# Side-chain requirements of a nanobody interface with an ABA sandwich domain

A phenylalanine in a helix near the target's C-terminus lay beneath several side chains of the starting nanobody. The target was a bacterial protein annotated as a phage ABA sandwich domain-containing protein, and the sequence used may represent a single domain of it.

Target sequence: MHPEIRKILSQKDIEWYGDLEDDCSARWAGLILRAEMMDDDRWWWAVSDAKNDLLEIDSSNNHDLICKTATSARTRAETAAKEYIHSFLGL

Starting nanobody: QVQLVESGGGLVQAGGSLRLSCVVSGSGVRILMGGWYRQAPGKQRELVAAILPDDIGLYVDSVKGRFTISKDNAKKTVYLQMNSLKPEDTADYFCNLPIYQNSIRQVWGQGTQVTVSS

Predicted structure:
Amino acid sequence: MHPEIRKILSQKDIEWYGDLEDDCSARWAGLILRAEMMDDDRWWWAVSDAKNDLLEIDSSNNHDLICKTATSARTRAETAAKEYIHSFLGL
Amino acid sequence: QVQLVESGGGLVQAGGSLRLSCVVSGSGVRILMGGWYRQAPGKQRELVAAILPDDIGLYVDSVKGRFTISKDNAKKTVYLQMNSLKPEDTADYFCNLPIYQNSIRQVWGQGTQVTVSS
């Protein structure tokens, strides 16, 4: 990730709402981030486009590694959202 | 075929204002987000401002409070309002927009020169 783009994106905080240990969401940069506990020690996460019929951009379903904690799931969702936005900024 | 055309540059006195426009041509084009960039002689191209999918503008520190990025999808245009211009803002200004047309692609314009005299 280009350092200047990382810096400018950091101006916008990601705030999670809901039950942070069960089912939570964030709205950031026009995206919706979700993190949801499926079973003990197994978390699902997703990023979708809020303006485009919730089109899935990425999710834990696209990756082999299972998130075992709420924090891991939120971190993976945040990383995916930032990479999506970064991919559209030229440099 | 998608093209970007920047306009609105020119020569202006320090403290003055300019409004840059970046018009997207082509059918079926939707502006998702975008950025304005500048390149001064002998320097690398740098980001100036970005507009996010939620229409929020983000700015580098050197232009914060002076420049405003906006977009108008009905006109297929991204703007940069530049106020309180300084000689240090002298550069060639470029827009870059990811364009959704079956897939997302990066498109650059040709640039528009801004010269700020003291």

Residues are numbered sequentially along each chain, not by an antibody scheme. All structures and effects on binding were computed, not measured, and may be mistaken.

In the starting model, binder M33 in CDR1 and P98, I104 and Q106 in CDR3 gathered around that phenylalanine, target F88. CDR2 lay against the target's N-terminal helix and its A29–G30 loop, with salt bridges from binder D54 to target K12 and from binder D55 to target K51. Each round tested a substitution on the current lead, the best design up to that point.

## CDR2 and the neighbouring CDR1 surface

In round 1, D54W was predicted to lose binding strength against the starting design. Binder D54 had paired with target K12 while resting against A29 and G30. The tryptophan variant could not be placed reliably on the target, so its contacts were unknown. A large, uncharged ring was probably a poor replacement for a short acid so close to the loop. The starting design remained the lead.

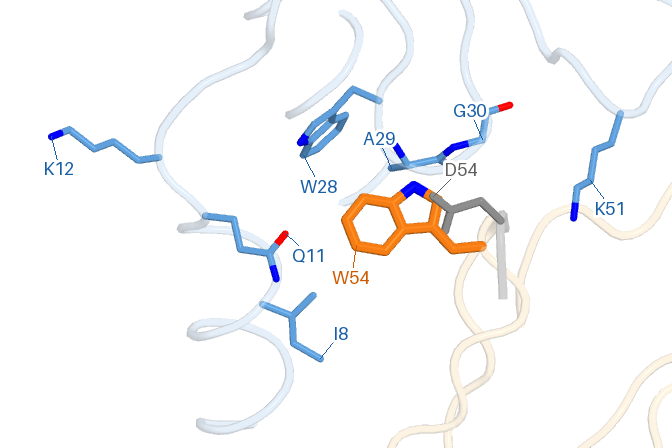
D54W near target K12, A29 and G30, with the old side chain in gray, the new one in orange and target residues in blue. The close-ups each come from a single predicted structure, whose polar contacts are dashed; the description keeps to bonds found in a majority of the models.

For Y59L, in round 2, the interface was predicted to bind better, and this variant became the current lead. Binder Y59 had formed a backbone hydrogen bond to target Q11, whereas the leucine only grazed target I5. New contacts appeared elsewhere, with binder L32 meeting target L55, binder L47 meeting target H2 and binder P53 meeting target L31. The benefit may therefore have come from the nanobody settling differently, since the leucine itself touched so little.

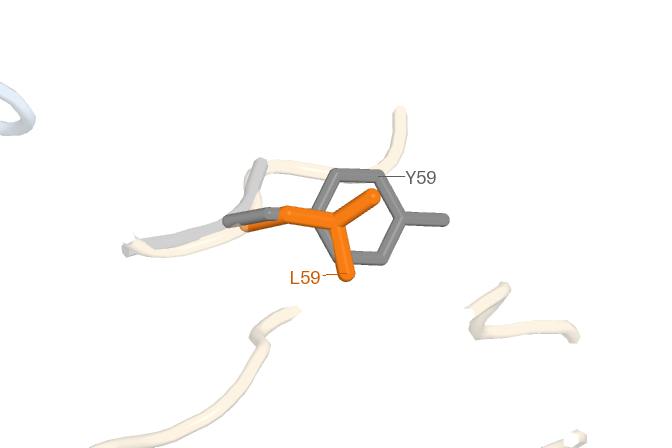
Y59L, with the previous binder laid onto the new pose and no target residue close enough to be drawn.

Predicted affinity fell sharply with G34M in round 3, and the substitution was discarded. Binder G34, in CDR1, had made only marginal contact with target F88, and the methionine variant gave no dependable model of the complex. A long side chain probably had no room here, either against the target or within the nanobody.

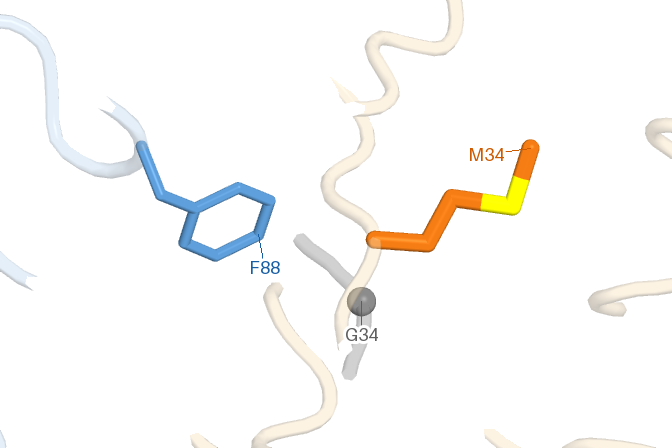
G34M beside target F88.

Round 4 tested D54S, whose modelled interaction was weaker than that of the current lead. In the lead, binder D54 made a main-chain hydrogen bond with target A29 and lay against both A29 and G30. Serine preserved the bond and the A29 contact but no longer reached G30. Binder L58 also shifted from target L9 to E4, among other rearrangements at the N-terminal helix. Since a larger and a smaller neutral residue had both fared worse, aspartate's combination of size and charge seemed to suit this position, and it was retained.

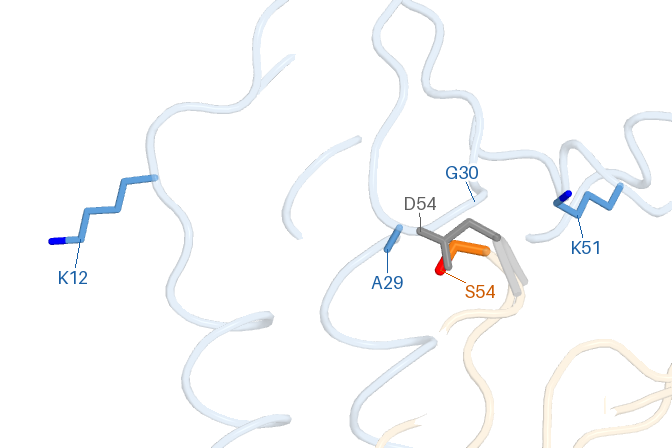
D54S with target K12, A29, G30 and K51.

For L32M, in round 5, the interface was expected to bind about as well as before. Binder L32 had rested on target L55, while methionine lay against target D49 and Y84, and binder R30 gained a hydrogen bond to the backbone of target K51. The flexible hydrophobic side chain apparently exchanged one surface for another of similar value. The lead was unchanged.

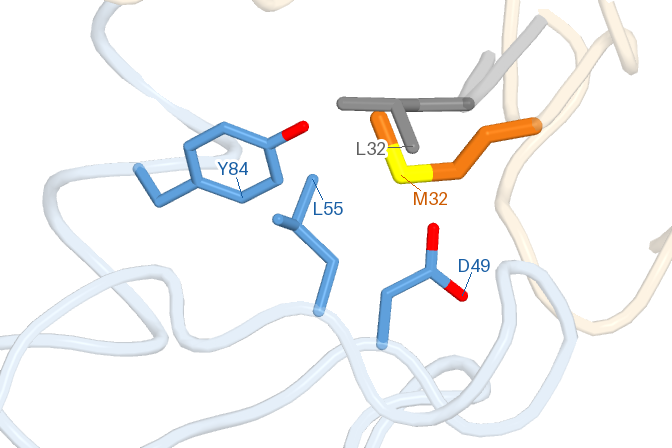
L32M among target D49, L55 and Y84.

## Positions beside target F88 and K12

Predicted affinity rose with Q106E in round 6, and the substitution was carried forward alongside Y59L. At this CDR3 position, glutamine and glutamate both lay against target F88, so the contacts did not explain the gain. The two side chains are nearly identical in shape, which suggested an effect of the added negative charge, although no salt bridge was seen.

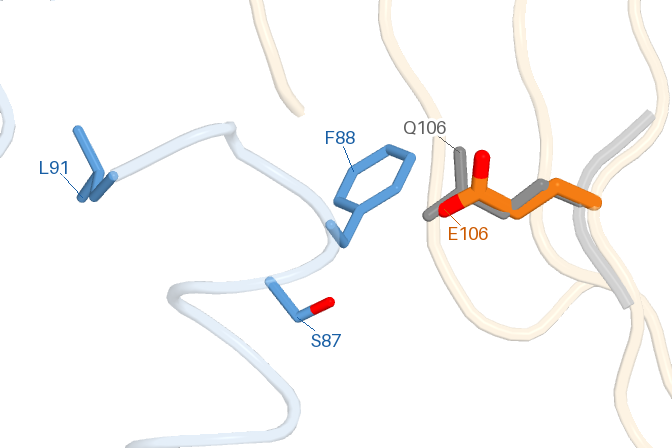
Q106E near target S87, F88 and L91.

Round 7 applied G34M to the new lead, and the interaction was predicted to lose much of its strength. Binder G34 had no consistent target contact in this background, and methionine again left the complex without a credible pose. The substitution was dropped, having illustrated that a position can be tightly constrained even when it hardly meets the target.

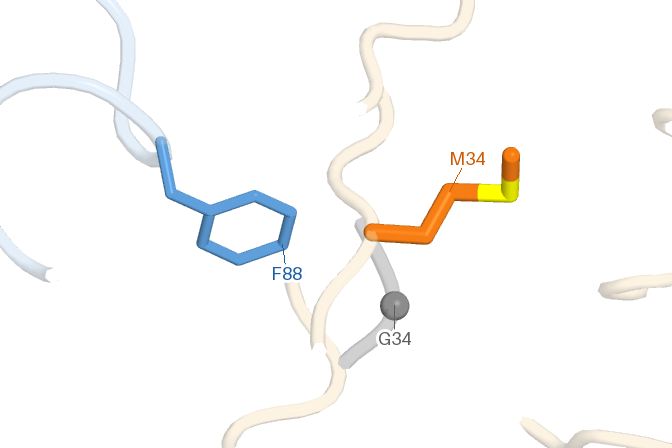
G34M in the lead carrying Q106E, with target F88.

For I56T, in round 8, modelled binding was essentially unchanged. Binder I56, in CDR2, had made no lasting contact, whereas threonine touched target K12 and formed a hydrogen bond to it. The salt bridge between binder D54 and that lysine also reappeared. Such polar contacts may do little more than replace interactions with water, and the lead kept its isoleucine.

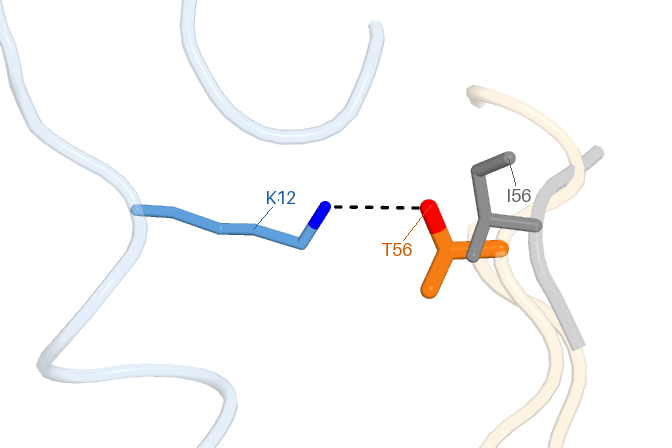
I56T beside target K12.

## The target loops around L55 and A29, and nearby contacts

Predicted affinity dropped with L32T in round 9, so the leucine stayed. Binder L32 had lain against target N52 and L55, while threonine touched target D49 and formed a hydrogen bond to Y84. Binder I104 also lost its contact with target L55, a change accompanied by the D54 salt bridge to target K12 and a contact from binder N96 to target F88. Methionine had made a similar move toward D49 and Y84 without penalty, so the likelier problem was that threonine was too short and polar to supply comparable hydrophobic surface.

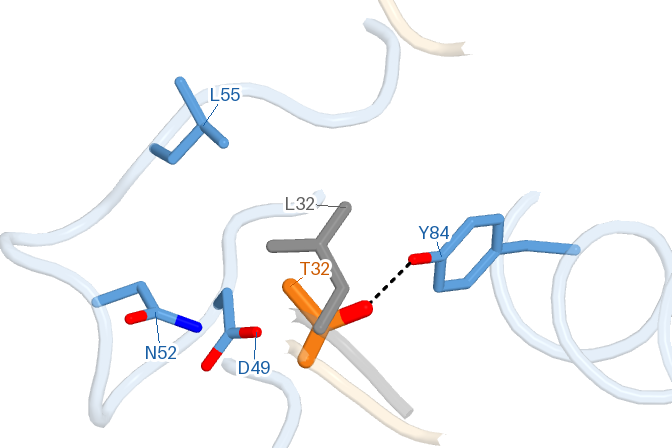
L32T with target D49, N52, L55 and Y84.

In round 10, the N96G variant was computed to keep roughly the strength of the current lead and was not adopted. Binder N96, in CDR3, had only brushed target F88, and glycine made no persistent contact. The asparagine side chain appeared to contribute little in this background.

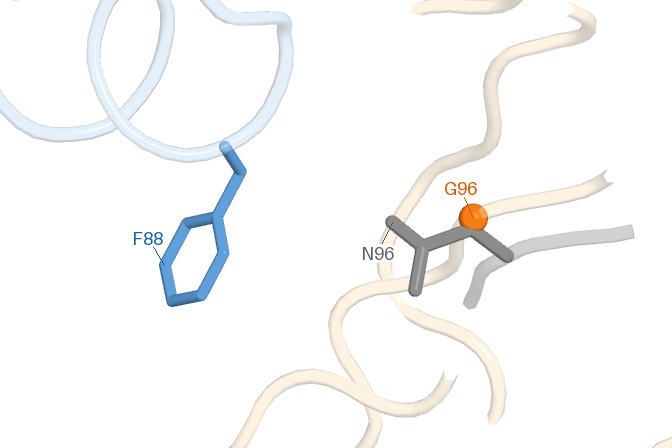
N96G near target F88.

For Y100L, in round 11, the interface was predicted to bind worse, and the tyrosine was kept. Binder Y100 had rested on target L55, but leucine did not hold any target contact, and binder I104 came away from L55 too. The longer, flat aromatic side chain probably both reached this hydrophobic patch and helped to position the rest of CDR3 over it.

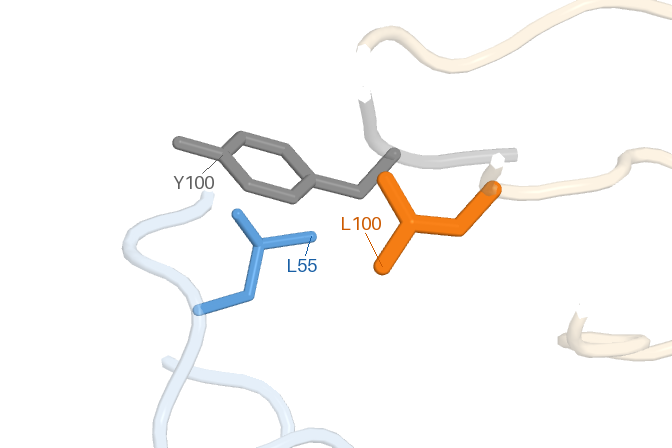
Y100L beside target L55.

Predicted affinity stayed about level with G34A in round 12, leaving the lead as it was. Where glycine had made no regular contact, alanine lightly touched target F88. Binder L32 moved from target N52 and L55 to D49 and Y84, while binder D54 gained the salt bridge to target K12 and lost contact with G30. Taken with the methionine results, this suggested that position 34 had room for a methyl group but not for a long side chain.

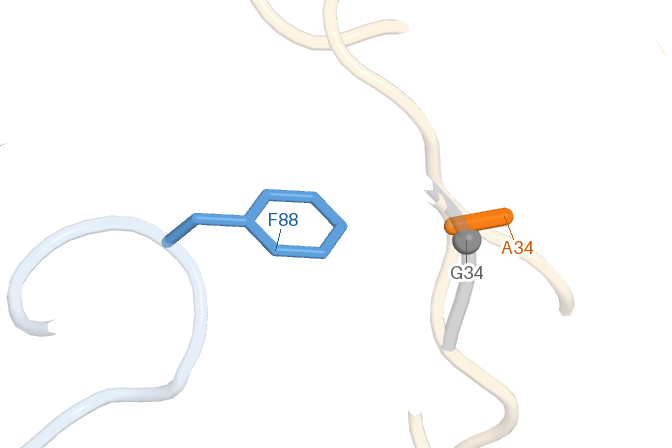
G34A next to target F88.

In round 13, the modelled interaction of L52P was about as strong as that of the current lead, which was retained. Binder L52 had made glancing contacts with target L9, K12, A29, I85 and L89, and proline kept those with L9, A29 and L89. Binder M33 now reached target L89, and binder D54 again gained the K12 salt bridge while losing G30. The leucine was apparently engaged loosely enough for a compact nonpolar ring to serve equally well.

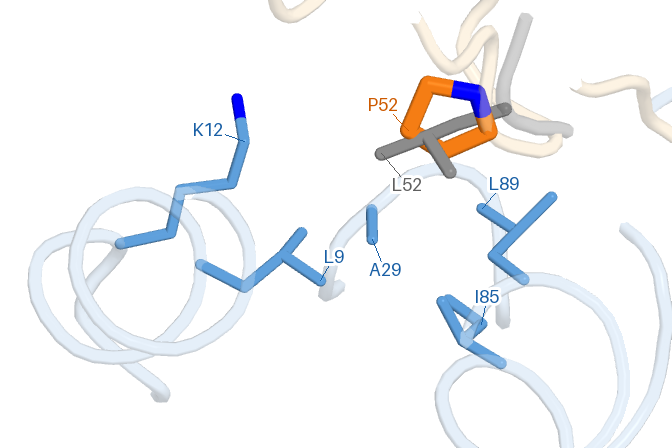
L52P among target L9, K12, A29, I85 and L89.

## The helical face bearing Y84 and F88

For P98L, in round 14, the interface was predicted to bind far better, and the variant became the current lead. Binder P98 had contacted target F88 alone, whereas leucine lay against both Y84 and F88, aromatic residues one helical turn apart. Binder N96 also settled more closely against F88. The longer hydrophobic side chain probably buried more of this aromatic surface, and removing proline's backbone constraint may have helped CDR3 to fit.

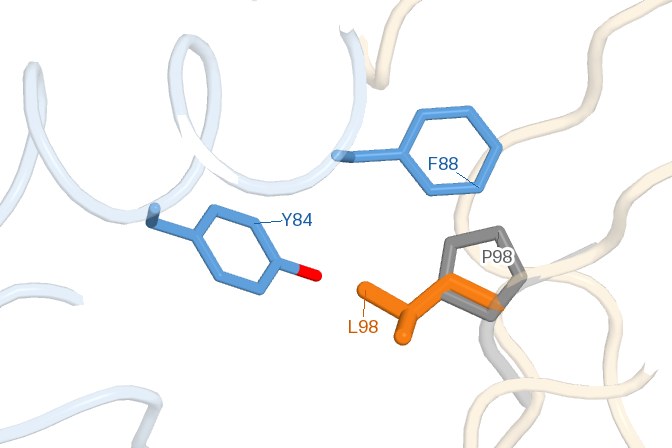
P98L with target Y84 and F88.

Predicted affinity hardly moved with E106D in round 15, and glutamate was kept. Both acids made only slight contact with target F88. The tolerance of a shorter side chain was consistent with charge mattering more than reach at binder position 106, though the contacts did not establish this.

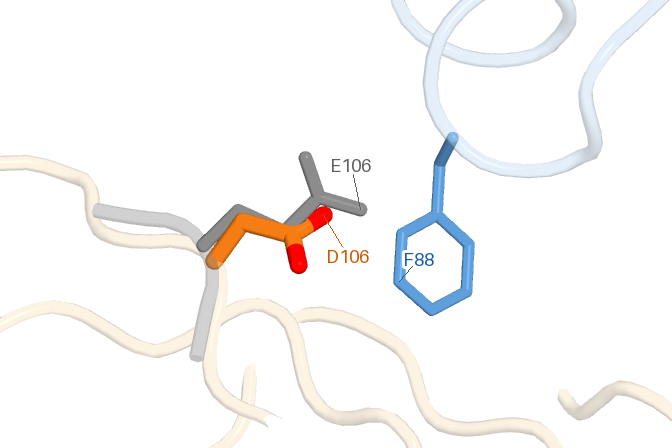
E106D near target F88.

In round 16, M33A was predicted to lose a great deal of strength against the current lead and was not taken forward. Binder M33 had spanned target Y84, I85 and F88, while alanine reached only F88. Binder L32 and I104 both left target L55, for D49 and I57 respectively, and binder I31 gained a backbone hydrogen bond to target N52. Shortening the methionine probably left the hydrophobic centre of the interface underfilled and unsettled the surrounding loops.

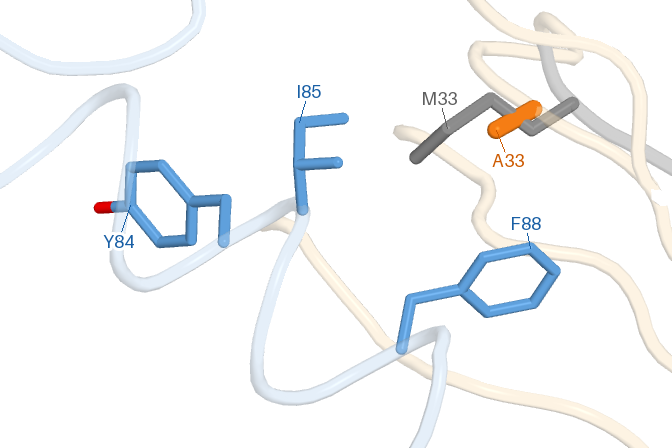
M33A with target Y84, I85 and F88.

## What the predictions favoured at this site

The best design overall carried Y59L + Q106E + P98L. It was predicted to bind far better than the starting nanobody, and its interface was modelled with confidence.

Final nanobody: QVQLVESGGGLVQAGGSLRLSCVVSGSGVRILMGGWYRQAPGKQRELVAAILPDDIGLLVDSVKGRFTISKDNAKKTVYLQMNSLKPEDTADYFCNLLIYQNSIREVWGQGTQVTVSS

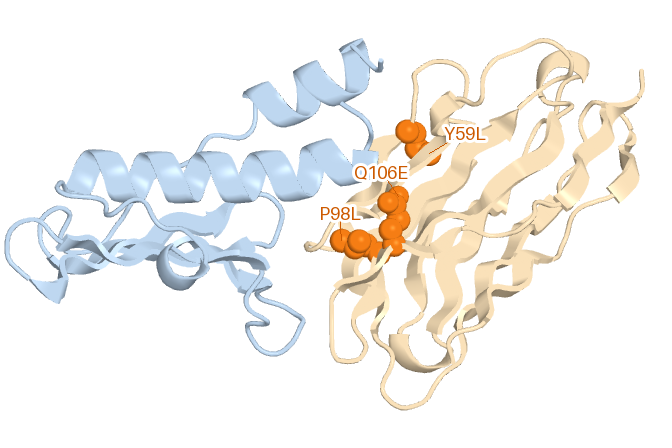
The whole final complex, with the target in pale blue, the binder in pale orange and the side chains that differ from the start as orange spheres.

Above all, the predictions favoured substantial hydrophobic side chains against target Y84, I85 and F88, supplied by binder M33 and L98. Target L55 formed a second patch, covered by binder L32, Y100 and I104. Tyrosine was preferred to leucine at position 100, and leucine or methionine to threonine at position 32. Every variant in which I104 left L55 had weaker predicted binding, although that loss was never tested alone.

Around these patches, the models favoured aspartate at binder position 54 against the target's A29–G30 loop, leucine over tyrosine at 59 and an acidic residue at 106. Salt bridges from binder R30 to target D53 and from binder D55 to target K51 were present in the final model, but their value was untested. Binder positions 52, 56 and 96 tolerated the substitutions tried.

The predictions argued against shortening binder M33, replacing D54 with tryptophan or serine, or placing a long side chain at position 34, where glycine and alanine both served. Additional polar contacts with target K12 brought no predicted advantage, whereas extending hydrophobic contact across Y84 and F88 accompanied the largest gain.